A phenylalanine in a loop between helices, just after a pair of glycines, marks this site on the target, a four helix bundle protein. The binder is an antibody Fv.

Target sequence: MPFPFEKLDVYHRALSLVDEANKLSLTLKNNVPFSMLDQMNRAALSVPLNISEGCGRWGAKDHIHFFRISRGLVFELVPLIQILQKGGFINSITYQKIYGDLQAIAQMFTGLINSLERKLPVHAT

Starting design: VH: QVQLVQSGAEVKKPGSSVKVSCKASGGSFSDYVISWVRQAPGQGLEWMGRILISYDLKNYAQKFQGRVTITADKSTSTAYMELSSLRSEDTAVYYCARLDFFPEYETLAMAYWGQGTLVTVSS VL: DIQMTQSPSSVSASVGDRVTITCRASQGIDKNLAWYQQTPGKAPKLLIYAADILQSGVPSRFSGSGSGTDFTLTISSLQPEDFATYYCQQNFDIRLTFGPGTKVDIK

Here is the predicted structure of the unmutated complex.
Amino acid sequence: MPFPFEKLDVYHRALSLVDEANKLSLTLKNNVPFSMLDQMNRAALSVPLNISEGCGRWGAKDHIHFFRISRGLVFELVPLIQILQKGGFINSITYQKIYGDLQAIAQMFTGLINSLERKLPVHAT
Amino acid sequence: QVQLVQSGAEVKKPGSSVKVSCKASGGSFSDYVISWVRQAPGQGLEWMGRILISYDLKNYAQKFQGRVTITADKSTSTAYMELSSLRSEDTAVYYCARLDFFPEYETLAMAYWGQGTLVTVSS
Amino acid sequence: DIQMTQSPSSVSASVGDRVTITCRASQGIDKNLAWYQQTPGKAPKLLIYAADILQSGVPSRFSGSGSGTDFTLTISSLQPEDFATYYCQQNFDIRLTFGPGTKVDIK
């Protein structure tokens, strides 16, 4: 039986994002400070890790919380690749692929968060 | 108006180093990408390297890797190119240029050029 | 690194002639190509970026075309100030490269 998060399309897209970030990082090795490459790789890796952390919790609010953390990490990657693009350190094909993947993943998180929020009970004490 | 003004001509001996300056005016220097290009007498253009100043991101052409160092001083709005272990074939005019990003087309080009600096390496 | 070639290496032409210069990249670069004009004793001047977009202030007799590996610069009616050397340059890769240049001389 697969783990629950393995059924999520956003989880598999996040794993592909990690591969893309690692590939870009290898291309930029020795041309970009290690601290920037390390930040990029850690942010990318944390996206699927926070998806799995959320699924390890037993409440919808915890799920929503970790999906928001994952989406924030996707947002963090956008300015990093835009700095690289403006400086000419990433080509237009690679930029458009990664930007499109970040946008799609963020939209998937937004959809999942909205779906879970609609399922939350509305309680007045 | 953006202007790039380079340091004057230099005569150097083989084995020495040269440091060419490129002073920018008329814009926000820290946002610039400064590229260095050289041209030997009667020859074509060779790209040497670039620096994105605000983040100190830099890379060099493979031919010059290990001999060239590109730096910038934000306080004086001046970029520098230093070439070490000079040889006679390093005799050239050295240009700085601002490498502009055109967001509508997602591409770069060298839109503004310095006047050039002749470096002569003679034994 | 991406190798850039240009053809012809030189051309002799008269005022009013149509001049066509070609540039080829060793791999696909989409439209990440610029053209520069250099008159003797002066710094290069940007003519065209993104393969076919004229830089501000460049006369409309200049045009660029191409995508991928094959590119063309055309001067529709050569003027006296157009006798110069023309360089293509790819800005697709992190390491920029120029073509070897094409000299346009008076016939």
């Amino acid at each position: 039986m697969p783990f629950p998060f393995e059924k999520l399309d956003v989880y598999h897209r996040a794993l592909s994002l990690v591969d893309e970030a690692n590939k870009l990082s290898l291309t930029l090795k020795n041309n970009v400070p290690f601290s920037m490459l390390d930040q990029m790789n850690r942010a990318a890796l944390s996206v699927p890790l926070n998806i799995s952390e959320g699924c390890g919790r037993w409440g919808a609010k915890d799920h929503i919380h970790f999906f928001r953390i994952s989406r924030g990490l996707v947002f963090e990657l956008v300015p990093l690749i835009q700095i690289l693009q403006k400086g000419g350190f990433i080509n237009s094909i690679t930029y458009q692929k990664i930007y499109g993947d970040l946008q799609a993943i963020a939209q998937m998180f937004t959809g999942l968060i909205n779906s879970l929020e609609r399922k939350l009970p509305v309680h007045a004490t | 108006q953006v202007q790039l003004v380079q340091s004057g001509a230099e005569v150097k001996k083989p084995g020495s180093s040269v440091k060419v300056s490129c002073k920018a005016s008329g814009g926000s220097f820290s946002d610039y990408v400064i590229s260095w290009v050289r041209q030997a007498p009667g020859q074509g253009l060779e790209w040497m390297g670039r620096i994105l100043i605000s983040y100190d991101l830099k890379n060099y052409a493979q031919k010059f890797q290990g001999r060239v160092t590109i730096t910038a001083d934000k306080s004086t709005s001046t970029a520098y190119m230093e070439l070490s272990s000079l040889r006679s074939e390093d005799t050239a005019v050295y240009y700085c240029a601002r490498l502009d990003f055109f967001p509508e087309y997602e591409t770069l080009a060298m839109a503004y050029w310095g006047q050039g600096t002749l470096v002569t390496v003679s034994s | 690194d991406i190798q850039m070639t240009q053809s012809p290496s030189s051309v002799s032409a008269s005022v009013g002639d149509r001049v066509t210069i070609t540039c080829r990249a060793s791999q696909g670069i989409d439209k990440n190509l610029a053209w520069y004009q250099q008159t003797p004793g002066k710094a290069p001047k940007l003519l065209i970026y993104a393969a076919d977009i004229l830089q501000s202030g460049v006369p409309s007799r200049f045009s660029g075309s191409g995508s991928g590996t094959d590119f063309t610069l055309t001067i529709s009616s050569l003027q006296p100030e157009d006798f110069a050397t023309y360089y293509c340059q790819q800005n697709f890769d992190i390491r920029l490269t120029f073509g070897p240049g094409t000299k346009v001389d008076i016939k």

All structures and binding outcomes here are computed, not measured. Binder residues are labelled VH or VL and numbered sequentially along each chain; unlabelled residues belong to the target. Each candidate is built on and compared with the template, the best design so far.

## Candidate 1

Problem. VH Asn59 lies against Asn31 and Phe89, and VH Phe101 against Gln85 and Lys86. What does VH Asn59Ile/Phe101Pro do?

Solution. The calculation strongly disfavors it and finds no reliable pose. Proline may distort CDR-H3, or isoleucine may fit poorly beside polar Asn31.

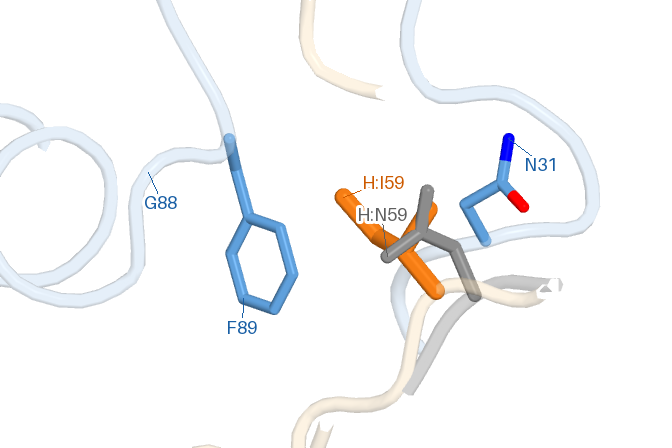
VH Asn59Ile beside Asn31, Gly88 and Phe89, with the old side chain gray, the new orange and target residues blue. Throughout, dashed lines are the polar contacts of just the one model drawn; the text follows the consensus of the predictions, so the two can differ.

## Candidate 2

Problem. VH Phe101 contacts Gln85 and Lys86, while VH Glu106 hydrogen-bonds to Gln96. How does VH Phe101Tyr/Glu106Asp fare?

Solution. Predicted binding is weaker. Tyrosine keeps the ring's contacts, and aspartate bonds to both Gln85 and Gln96. These bonds may not repay the cost of partly burying a charge.

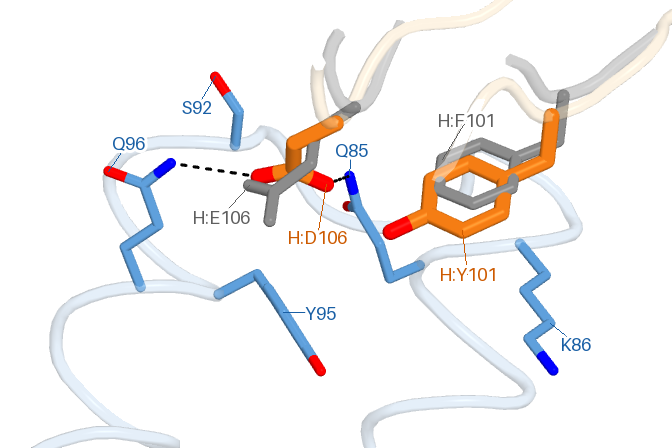
VH Phe101Tyr/Glu106Asp with Gln85, Lys86 and Gln96.

## Candidate 3

Problem. In CDR-H2, VH Tyr55 rests on Met36 and Ile83, and VH Asn59 on Asn31 and Phe89. What follows from VH Tyr55Trp/Asn59Phe?

Solution. The modelled interface deteriorates sharply, leaving no dependable placement. Either larger side chain might crowd the site.

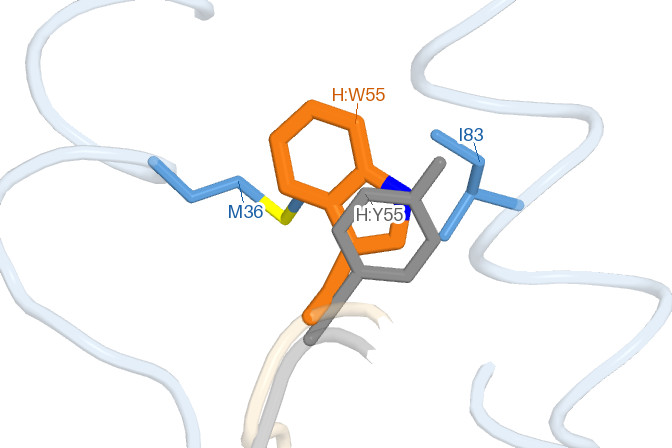
VH Tyr55Trp with Met36 and Ile83.

## Candidate 4

Problem. VH Glu106, in CDR-H3, hydrogen-bonds to Gln96. What happens with VH Glu106Leu?

Solution. Predicted binding is stronger, and this becomes the template. Leucine gives up the bond and settles against Tyr95 and Gln96, suggesting that this helical surface prefers nonpolar cover to a carboxylate.

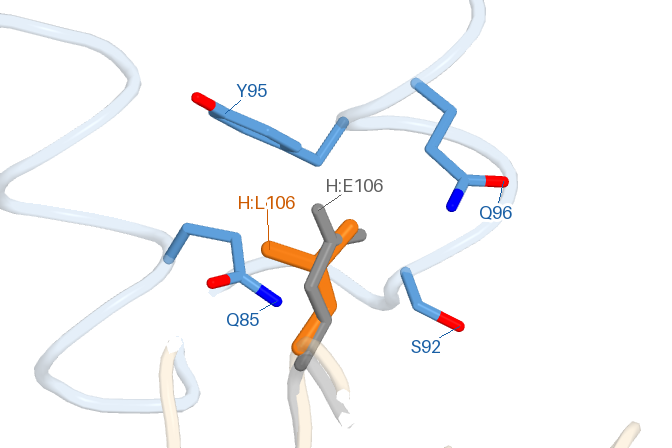
VH Glu106Leu near Tyr95 and Gln96.

## Candidate 5

Problem. VH Leu52 only grazes Ile83, Gly87 and Phe89; VH Asn59 meets Asn31 and Phe89. How does VH Leu52Met/Asn59His compare?

Solution. It is heavily disfavored by the calculation. Methionine contacts Ile83, Lys86 and Gly87, and histidine adds a hydrogen bond to Asn31, while VH Leu108 leaves Gly88. These contacts, mostly gains, do not explain the drop.

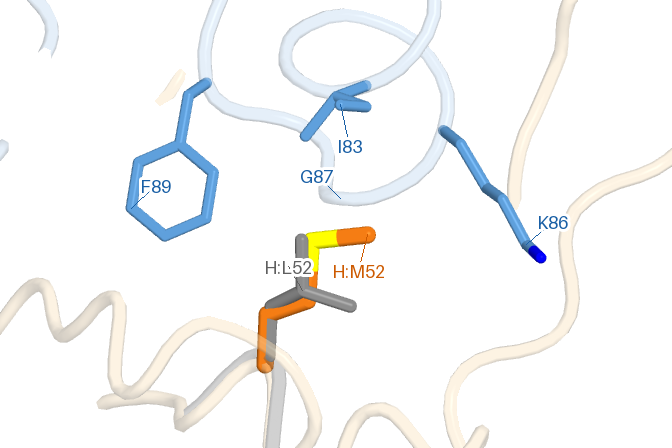
VH Leu52Met among Ile83, Lys86, Gly87 and Phe89.

## Candidate 6

Problem. VH Lys58 skims Asn31 and Phe89, and VL Phe92, in CDR-L3, covers Asn91 and Ile93. What does VH Lys58Ile/VL Phe92Ser do?

Solution. Predicted binding is much weaker. Isoleucine stays peripheral, and serine bonds to Asn91 through its backbone. VL Asp30 now touches Ile93, but VH Leu108 loses Gly88. Removing the aromatic cover is a plausible cause.

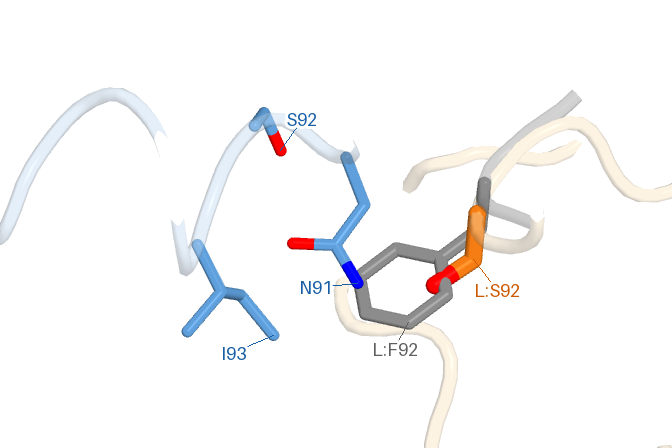
VL Phe92Ser with Asn91, Ser92 and Ile93.

## Candidate 7

Problem. VL Phe92 sits on Asn91 and Ile93, and VL Ile94 on Asn31 and Phe89. What comes of VL Phe92Ala/Ile94Leu?

Solution. The modelled interface deteriorates greatly. Alanine hardly reaches Asn91, leucine keeps only Phe89, and VH Leu108 again loses Gly88. The missing ring may be responsible, though neither mutation is tested alone.

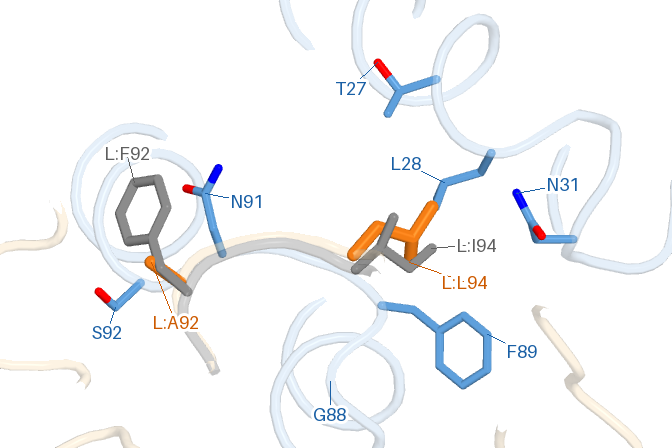
VL Phe92Ala/Ile94Leu near Asn31, Phe89 and Asn91.

## Candidate 8

Problem. VH Tyr55 contacts Met36 and Ile83; VH Phe101 contacts Gln85 and Lys86. How does VH Tyr55Arg/Phe101Tyr fare?

Solution. The calculation strongly disfavors it, and the pose changes. Arginine bonds to the Val122 backbone, while the new tyrosine bonds to His63 and also touches Gly59, Ala60 and Leu116. A charge probably suits the original hydrophobic patch poorly.

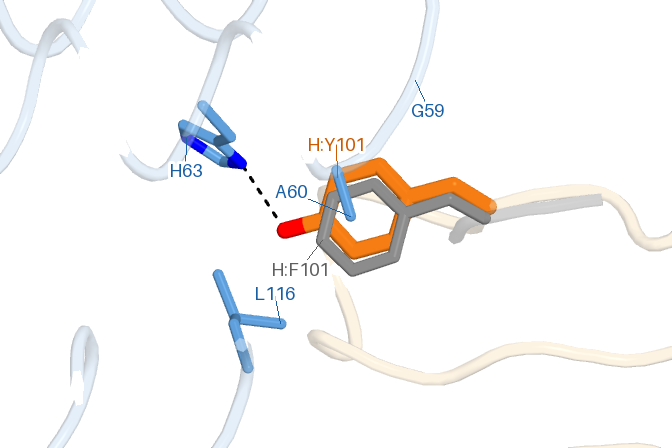
VH Phe101Tyr with Gly59, Ala60, His63 and Leu116, the template overlaid on this candidate's pose.

## Candidate 9

Problem. VH Val33, in CDR-H1, scarcely reaches Lys86 and Gly87. What does VH Val33Asn do?

Solution. Predicted binding is about the same, so the template stays. Asparagine bonds to the Gly87 backbone, perhaps merely replacing a bond to water.

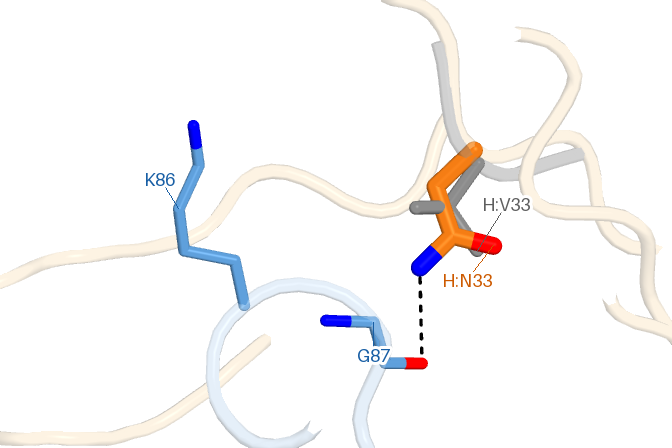
VH Val33Asn beside Lys86 and Gly87.

## Candidate 10

Problem. VH Leu57 nestles among Val32, Pro33, Met36 and Phe89, and VH Leu108 touches Gly88. What follows from VH Leu57Met/Leu108Asn?

Solution. The calculation is essentially indifferent, and neither mutation is kept. Methionine has the same partners, while asparagine swaps the Gly88 contact for a bond to the Lys86 backbone, possibly an even trade.

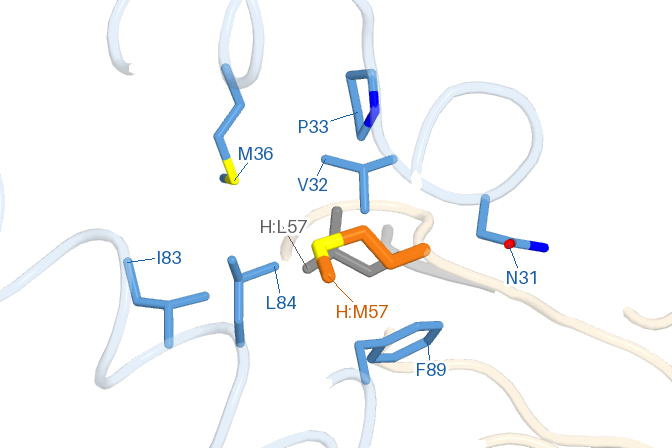
VH Leu57Met among Val32, Pro33, Met36 and Phe89.

## Candidate 11

Problem. VH Phe101 leans on Gln85 and Lys86, and VL Ile94 on Asn31 and Phe89. How does VH Phe101Leu/VL Ile94Trp compare?

Solution. Predicted binding is far weaker, with no trustworthy pose. Tryptophan may be too bulky beside Phe89, and losing the VH ring may add to the cost.

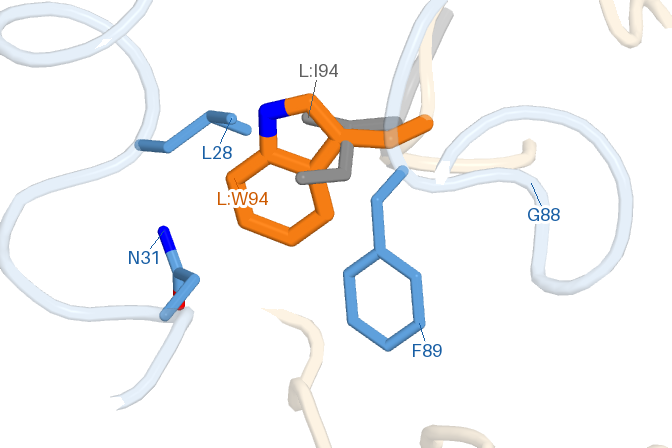
VL Ile94Trp near Leu28, Asn31 and Phe89.

## Candidate 12

Problem. Again VH Phe101 meets Gln85 and Lys86, and VL Ile94 meets Asn31 and Phe89. What about VH Phe101Tyr/VL Ile94Met?

Solution. The calculation favors this pair, and both enter the template. Each keeps its partners, and VH Arg50 loses its bond to the Gly88 backbone, so the contacts leave the gain unexplained. Flexible methionine may fit more comfortably, but tyrosine could also contribute.

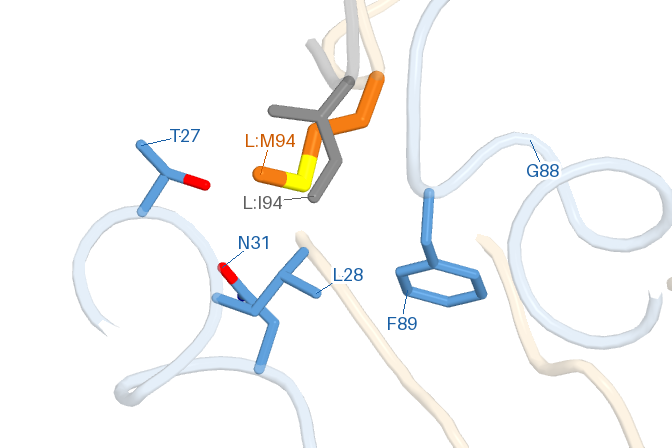
VL Ile94Met with Asn31, Gly88 and Phe89.

## Candidate 13

Problem. VH Tyr101 spans Gln85 and Lys86, while VH Thr107 brushes Gln85. What does VH Tyr101Leu/Thr107Val do?

Solution. The modelled interface deteriorates. Leucine reaches only Gln85, valine makes no lasting contact, and VH Leu108 leaves Gly88. Hydrogen bonds gained from VH Asp31 to Lys86 and VH Arg50 to Gly88 apparently cannot offset the lost packing.

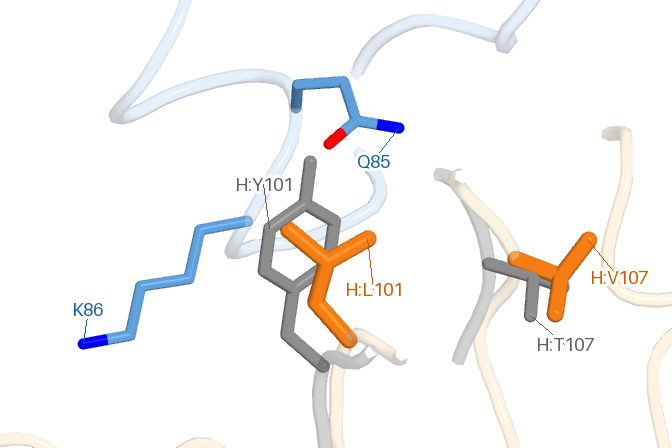
VH Tyr101Leu/Thr107Val beside Gln85 and Lys86.

## Candidate 14

Problem. VH Tyr55 touches Met36 and Ile83; VH Leu57 now touches Val32, Pro33 and Phe89. How does VH Tyr55Trp/Leu57Tyr fare?

Solution. It is disfavored by the calculation. Tryptophan loses Met36, although the new tyrosine adds Met36 and Leu84, VH Leu52 engages Gly87 and Phe89, and VH Lys58 bonds backbone to backbone with Asn31. The larger rings may strain the fit despite the extra contacts.

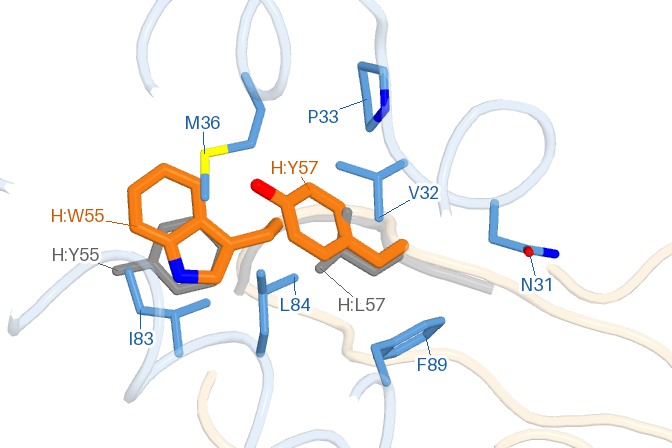
VH Tyr55Trp/Leu57Tyr with Met36, Ile83, Leu84 and Phe89.

## Candidate 15

Problem. VH Leu52 grazes Ile83, Gly87 and Phe89, and VH Leu57 contacts Val32, Pro33 and Phe89. What comes of VH Leu52Phe/Leu57Met?

Solution. The modelled interface improves, giving a new template. Phenylalanine lies on Ile83, Lys86 and Gly87, and methionine on Val32, Ile83, Leu84 and Phe89. Asn31 leaves VH Asn59 and bonds to the VH Lys58 backbone. Together the mutations probably fill this largely nonpolar surface better.

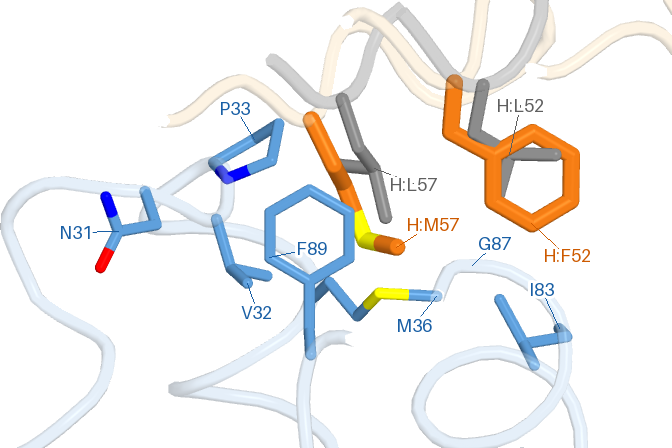
VH Leu52Phe/Leu57Met among Val32, Ile83, Gly87 and Phe89.

## Candidate 16

Problem. VH Lys58 hydrogen-bonds to Asn31 through its backbone. What happens with VH Lys58Leu?

Solution. Predicted binding hardly changes, and lysine stays. The bonds persist, presumably because they do not need the lysine side chain, and VH Arg50 regains its bond to Gly88.

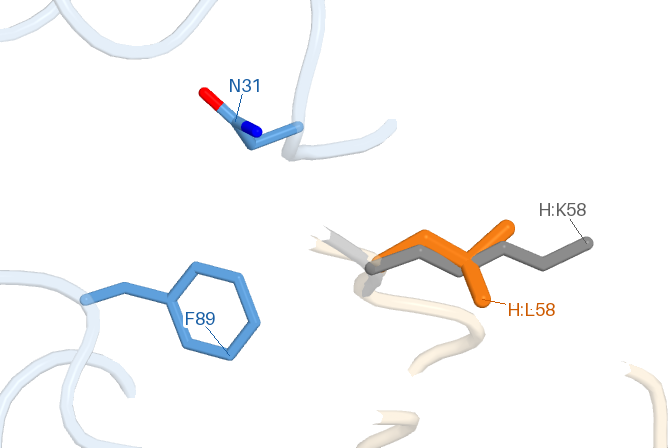
VH Lys58Leu near Asn31 and Phe89.

## Candidate 17

Problem. VH Arg50 bonds to the Gly87 backbone and lies against Gly88 and Phe89; VH Phe52 covers Ile83, Lys86 and Gly87. What does VH Arg50Phe/Phe52Leu do?

Solution. The calculation heavily disfavors it and yields no reliable pose. Phenylalanine cannot supply arginine's hydrogen bond, a likely cause, since earlier templates tolerate VH Leu52.

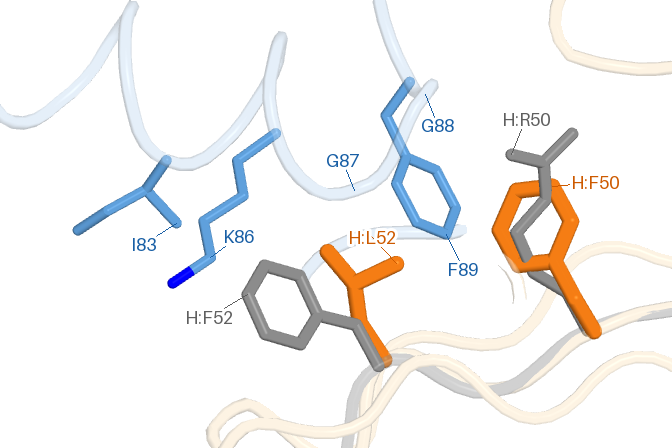
VH Arg50Phe/Phe52Leu laid onto the template's pose, with Ile83, Gly87, Gly88 and Phe89.

## What the target wants

Candidate 15 is the best design, with predicted binding far stronger than at the start and a confidently modelled interface. It carries VH Leu52Phe/Leu57Met/Phe101Tyr/Glu106Leu and VL Ile94Met.

Final design: VH: QVQLVQSGAEVKKPGSSVKVSCKASGGSFSDYVISWVRQAPGQGLEWMGRIFISYDMKNYAQKFQGRVTITADKSTSTAYMELSSLRSEDTAVYYCARLDYFPEYLTLAMAYWGQGTLVTVSS VL: DIQMTQSPSSVSASVGDRVTITCRASQGIDKNLAWYQQTPGKAPKLLIYAADILQSGVPSRFSGSGSGTDFTLTISSLQPEDFATYYCQQNFDMRLTFGPGTKVDIK

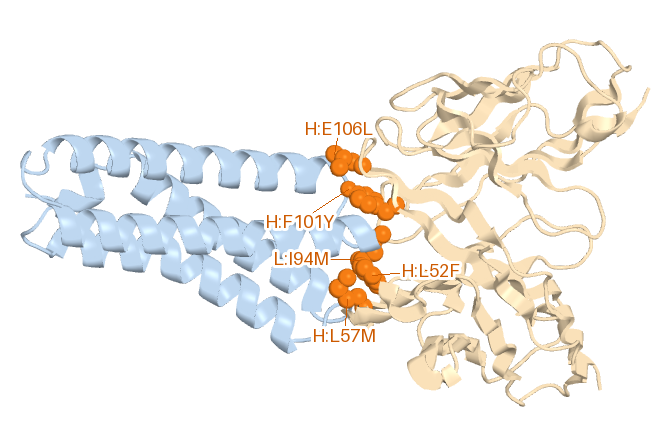
The final complex, target pale blue and binder pale orange, with mutated side chains as orange spheres.

The predictions favor VH Arg50 on the Gly87–Phe89 loop, surrounded by closely fitting, mostly nonpolar side chains. Aromatic rings suit VH 52 and VH 55 near Ile83, VH 101 across Gln85 and Lys86, and VL 92 over Asn91 and Ile93. Methionines at VH 57 and VL 94 flank Phe89, as does the small polar VH Asn59. Leucine at VH 106, against Tyr95 and Gln96, is the only gain traced to a single mutation; the other preferences are inferred from pairs.

The predictions disfavor candidates that replace VH Arg50 or VH Asn59, remove the ring at VH 101 or VL 92, put arginine or tryptophan at VH 55, or put tryptophan at VL 94. Extra hydrogen bonds alone bring no predicted gain here.